The target is threonylcarbamoyl-AMP synthase from Cellvibrionales.

Target sequence: MDWMRHPDVIQAAKILREGGVVAVPTESVWGLSCDANNETAVRRLLTIKCRPESKGLILITDQIERLQPILETLPARTRLLIESSTVKHPVTCLVSHNGKVPKVILGDNKKVAVRVIKHPPARALCDHFGGLLVSTSANPNGQPPAKSNTEVRKYFSGLIDFFSPGGAGCAHNVSQIIDVASGDVIRPR

Starting binder sequence: MTKAEHRERREELRNAYKVVNLAIEWVTQKLEGTIEEYEEAIRRYEGGDKEALKKIEEDKALIAKLKRDLVILYKDKAEIIQAQKEEAIAS

All structures here are predicted, and every binding outcome is computed from them rather than measured.

## Mutant 1

In the starting binder, our first baseline, Lys18→Tyr + Asp76→Leu sharply reduces predicted binding. Lys18 on the first helix forms a salt bridge with target Asp184, and Asp76 on the second forms one with target Arg77. Neither replacement is charged, and the mutant has no reliable pose, but the two losses cannot be weighed separately.

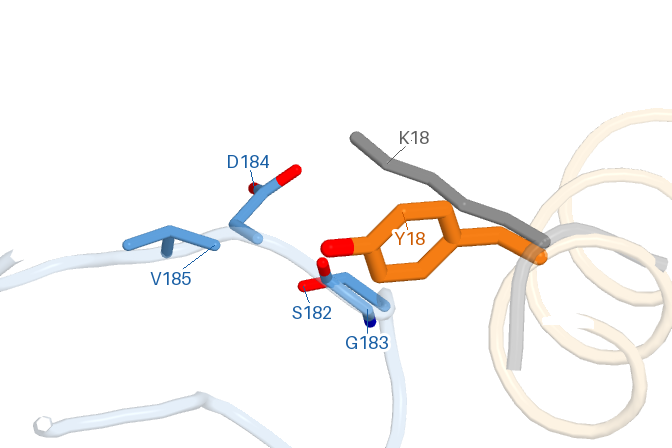
Lys18→Tyr is overlaid on the baseline pose near Gly183 and Asp184, with the old side chain gray, the new one orange and target residues blue. Dashes in these pictures mark polar contacts in a single prediction; only those that persist from model to model count as bonds in the text.

## Mutant 2

Ala23→Glu + Val27→Phe is computed to be strongly unfavorable. On the first helix, Ala23 rests against target Leu81, while Val27 only grazes target Leu80 and Ser84. No convincing complex emerges. A charge beside the leucines or crowding by the ring could be responsible.

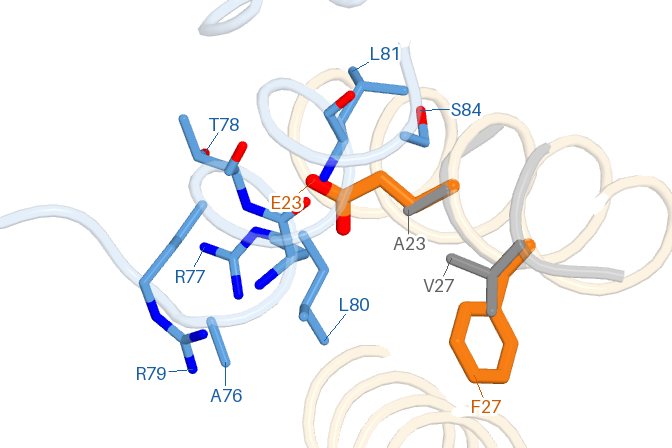
Ala23→Glu + Val27→Phe is overlaid on the baseline pose near target Leu80, Leu81 and Ser84.

## Mutant 3

With Asn15→Asp, predicted binding is essentially unchanged. Both side chains lie against target Ser182 and have similar shapes, and this contact appears indifferent to the added charge. The baseline keeps Asn15.

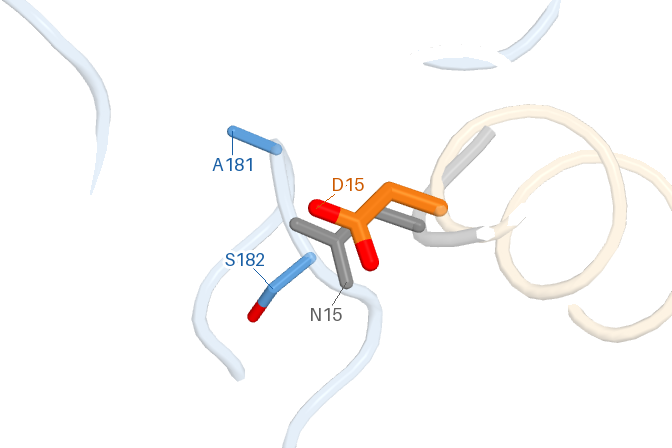
Asn15→Asp is shown beside target Ala181 and Ser182.

## Mutant 4

Predicted affinity decreases steeply with Val19→Lys + Leu73→Ile. Val19 and Leu73 meet target Arg77 from different helices, and Leu73 also touches target Leu80. Lysine may repel the arginine, and isoleucine branches closer to the backbone than leucine. The pose is too uncertain to show which matters.

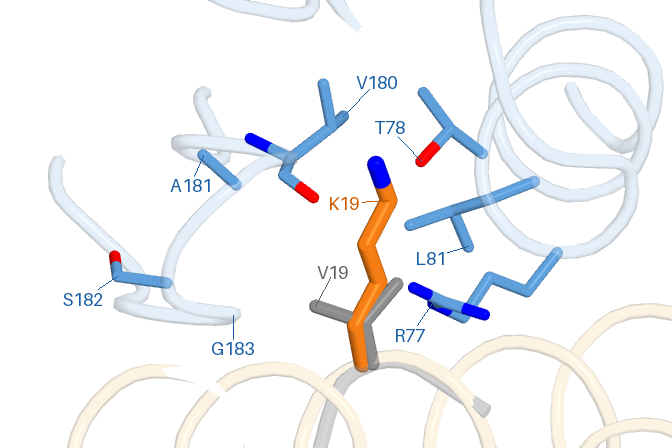
Val19→Lys is overlaid on the baseline pose near target Arg77 and Leu81.

## Mutant 5

Asn15→Trp + Leu73→Tyr is much less likely to bind, by the model. Large rings replace the side chains touching target Ser182 and the Arg77/Leu80 patch. Either might be too bulky, though there is no dependable structure to check.

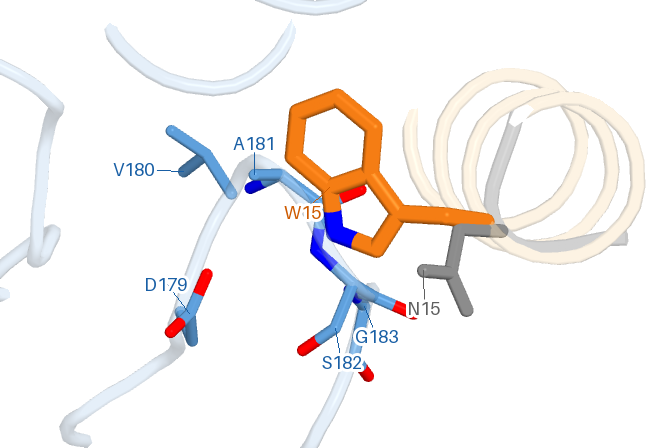
Asn15→Trp is overlaid on the baseline pose beside target Ala181, Ser182 and Gly183.

## Mutant 6

Gln29→Trp performs about as well as the baseline in silico. Gln29 hardly reaches target Arg189, whereas tryptophan leans on target His89, and binder Lys30 gains a hydrogen bond to the backbone of target Glu83. The extra contacts bring no clear benefit, and the mutation is not kept.

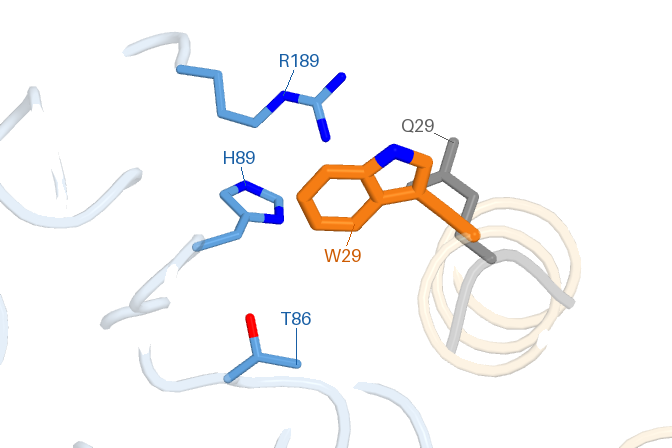
Gln29→Trp is shown with target Thr86, His89 and Arg189.

## Mutant 7

Ala16→Lys reduces predicted binding. Like alanine, lysine touches target Arg77, but it brings a positive charge close to another. That repulsion probably outweighs a new contact between binder Ala23 and the same arginine.

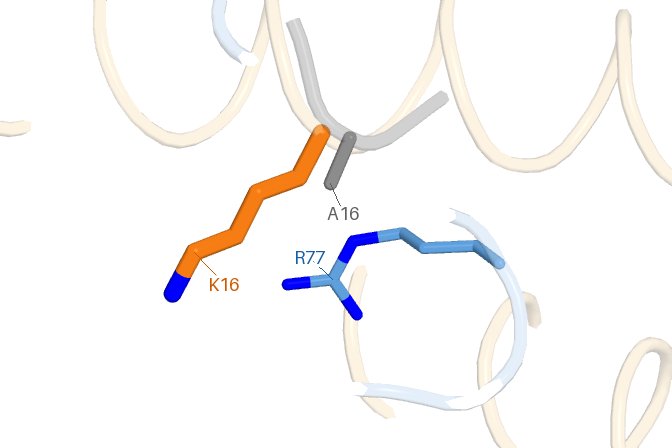
Ala16→Lys is shown next to target Arg77.

## Mutant 8

Lys30→Ile + Leu73→Glu underperforms by a wide margin in silico. Isoleucine removes a positive charge near target Lys118 and contacts target Ser84 and Thr86. Glu73 forms a salt bridge with target Arg77 and still touches Leu80. Elsewhere, binder Val27 settles against that leucine, while binder Ala23 loses target Leu81.

The charges look better matched, so the contacts do not readily explain the result. One possibility is that a salt bridge cannot make up for leucine's nonpolar packing.

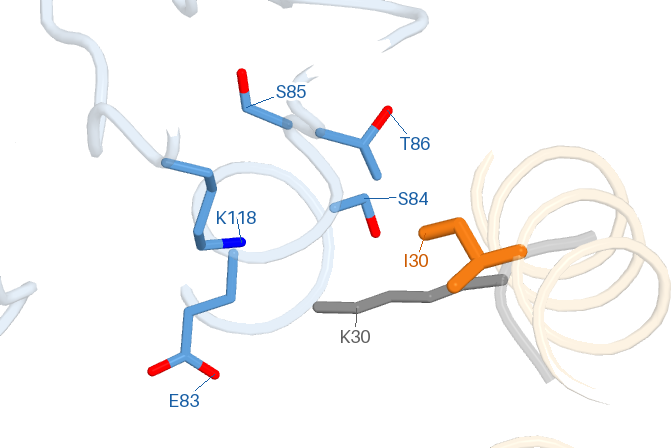
Lys30→Ile is shown with target Ser84, Thr86 and Lys118.

## Mutant 9

For Asn15→Asp + Ala23→Tyr, predicted binding is greatly reduced, and the model cannot place the binder with confidence. Asp15 was tolerated alone, which points to Tyr23. The space that alanine fills against target Leu81 is probably too tight for a ring.

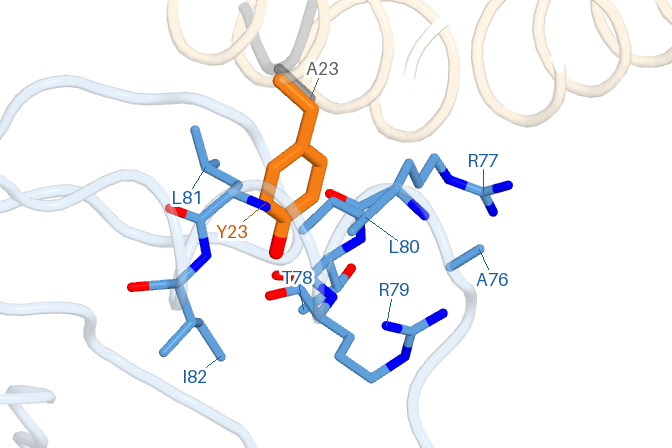
Ala23→Tyr is overlaid on the baseline pose near target Arg77, Leu80 and Leu81.

## Mutant 10

Predicted affinity increases with Trp26→Gln + Gln29→Glu. Trp26 spreads across target Leu81, Ser84, Val91, Gln176, Ile178 and Arg189. The smaller glutamine still touches Leu81 and makes hydrogen bonds to Gln176 and Arg189. One helical turn away, Glu29 forms a hydrogen bond with target His89 and a salt bridge with Arg189. Binder Lys18 and Lys30 also gain hydrogen bonds to the target backbone, at Ser182 and Glu83 respectively.

This partly polar surface seems to suit hydrogen-bonding partners better than broad aromatic cover, although the credit belongs to the pair. Both mutations enter the baseline.

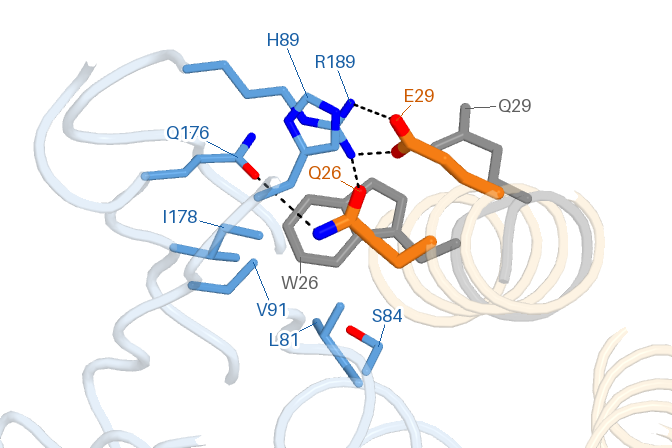
Trp26→Gln + Gln29→Glu is shown with target Leu81, His89, Gln176 and Arg189.

## Mutant 11

Asn15→His + Asp76→Ser is computed to be highly unfavorable and yields no trustworthy pose. Histidine puts a ring beside target Ser182, and serine gives up the salt bridge to target Arg77. Mutant 1 also lost that bridge, which suggests it matters, but neither mutant isolates it.

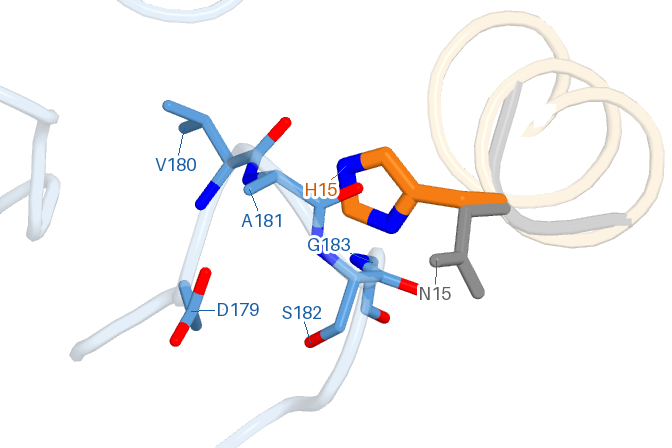
Asn15→His is overlaid on the baseline pose near target Ala181 and Ser182.

## Mutant 12

Lys30→Trp outperforms the baseline in silico. Lysine touches target Ser84 and Thr86 and bonds to the Glu83 backbone, but sits near the like charge of target Lys118. Tryptophan gives up the hydrogen bond and lies against all four residues. Binder Gln26 also gains contact with target Val91 and hydrogen bonds to the backbone of target Ser84 and His89.

Replacing repulsion with a broad, neutral surface plausibly helps, as may the better seating of Gln26. Trp30 joins the baseline.

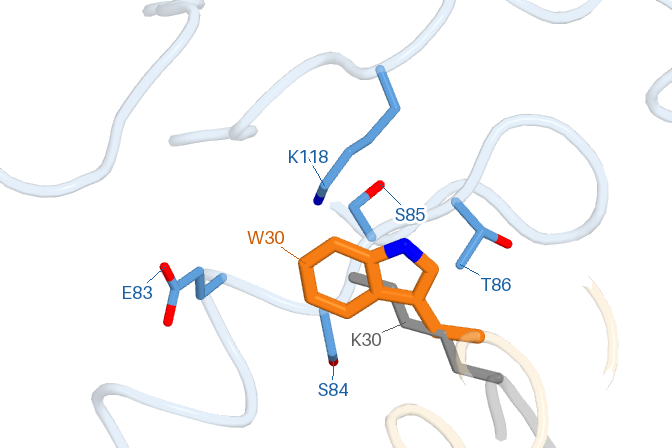
Lys30→Trp is shown among target Glu83, Ser84, Thr86 and Lys118.

## Mutant 13

Ala23→Asp makes binding far less likely, by the model, and no reliable complex forms. This single mutation shows how sensitive the spot facing target Leu81 is. Together with the glutamate and tyrosine mutants, it suggests that there is little room here and that a buried charge is costly.

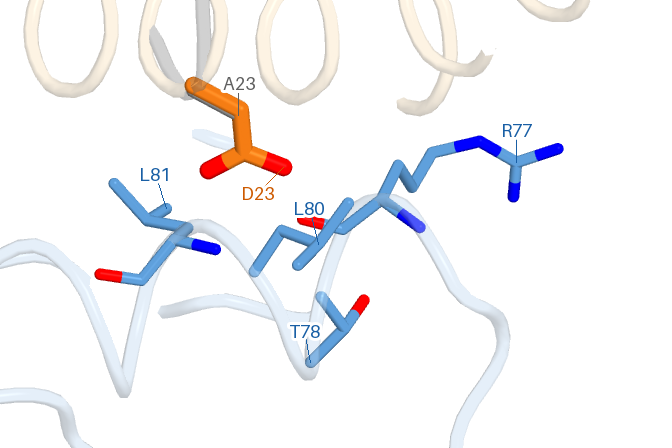
Ala23→Asp is overlaid on the baseline pose near target Leu80 and Leu81.

## Mutant 14

Ala16→Phe + Glu29→Met leaves predicted binding about level. Phe16 keeps the contact with target Arg77, so lysine's earlier problem was probably charge rather than size. Met29 trades polar bonds for packing against target His89 and Arg189, while binder Gln26 shifts from target Leu81 to Ser84. The Glu29 salt bridge thus seems replaceable, unless the two mutations offset each other. Neither is kept.

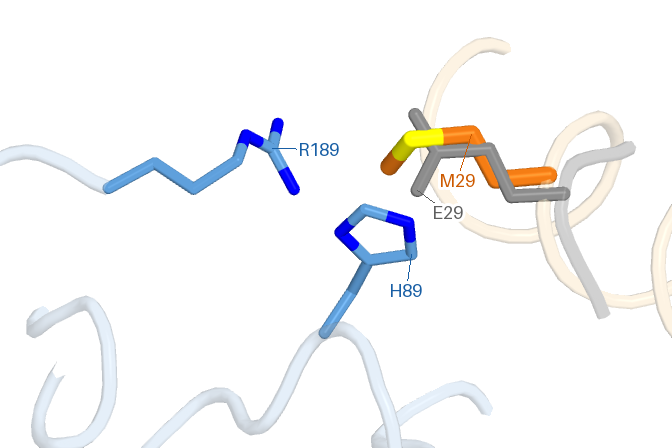
Glu29→Met is shown with target His89 and Arg189.

## Mutant 15

Lys18→Arg is computed to be roughly neutral. Arginine preserves the contact with target Gly183 and the salt bridge to Asp184, losing only the hydrogen bond to the Ser182 backbone. The baseline retains lysine.

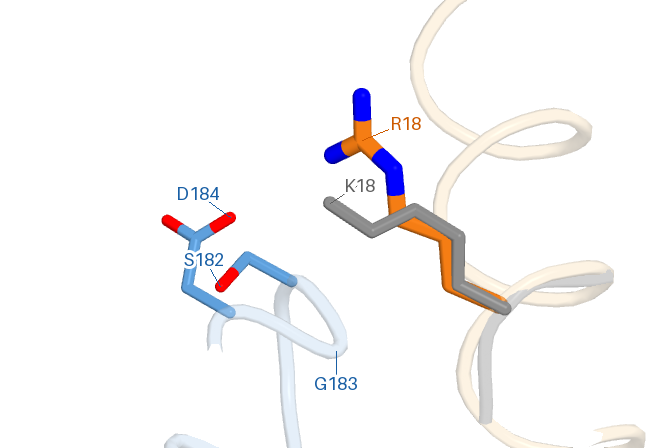
Lys18→Arg is shown along target Ser182, Gly183 and Asp184.

## Mutant 16

Predicted affinity holds steady with Trp30→Tyr. The smaller ring loses target Glu83 but still covers Ser84, Thr86 and Lys118, while binder Val19 and Gln26 pick up contacts with target Val180 and Ser84 respectively. Either aromatic residue appears to serve, and tryptophan stays.

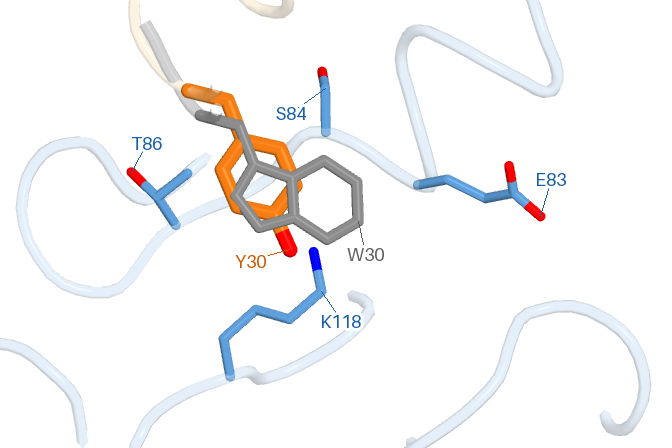
Trp30→Tyr is shown with target Glu83, Ser84, Thr86 and Lys118.

## Mutant 17

Ala16→Ser makes little difference to predicted binding. Serine touches target Arg77 as alanine does, consistent with a position that accepts varied uncharged side chains. Alanine remains in the baseline.

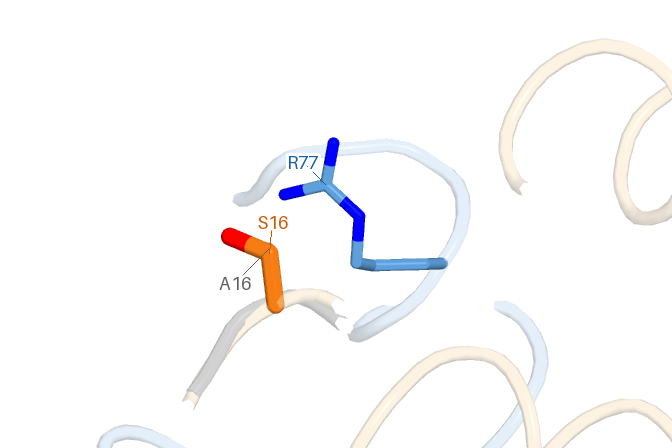
Ala16→Ser is shown beside target Arg77.

## Mutant 18

With Lys18→Pro, predicted binding is about the same. Proline still touches target Gly183, but loses both the Asp184 salt bridge and the Ser182 hydrogen bond. These bonds therefore seem dispensable, which casts further suspicion on the loss of Asp76 in mutant 1. Proline generally strains a helix, a cost not evident in this outcome. It is not adopted.

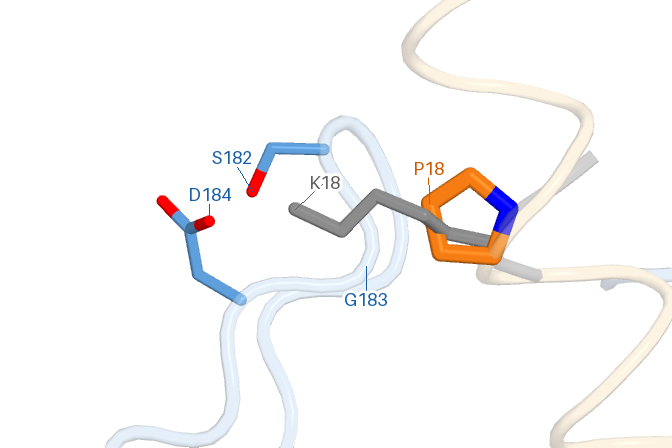
Lys18→Pro is shown along target Ser182, Gly183 and Asp184.

## What the predictions favor

The best design is mutant 12, carrying Trp26→Gln + Gln29→Glu + Lys30→Trp. Its modelled interface is confident, and its predicted binding is greatly improved over the start.

Final binder sequence: MTKAEHRERREELRNAYKVVNLAIEQVTEWLEGTIEEYEEAIRRYEGGDKEALKKIEEDKALIAKLKRDLVILYKDKAEIIQAQKEEAIAS

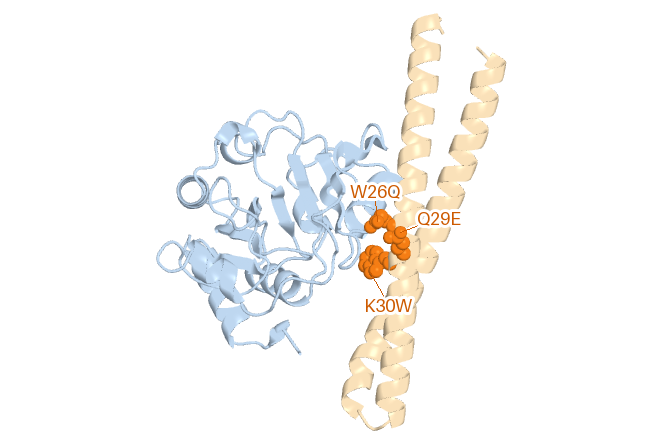
The final complex shows the target in pale blue, the binder in pale orange and the mutated side chains as orange spheres.

At the target helix bearing Arg77, Leu80 and Leu81, the predictions favor close nonpolar packing, most clearly from a small alanine at binder position 23. Val19, Leu73 and the Asp76 salt bridge to Arg77 are also worth preserving, although they were only changed in double mutants.

The computed gains lie farther along the binder's first helix. Glutamine at 26 bonds to the target backbone and Arg189, paired with glutamate at 29 facing His89 and Arg189, where methionine also appears acceptable. Position 30 favors an aromatic ring against target Ser84, Thr86 and Lys118. Position 18 is permissive despite its salt bridge, as is position 16 among the uncharged residues tried.

The predictions argue against acidic or bulky residues at binder position 23, removing the acid at 76, and placing positive charge beside target Arg77 or Lys118.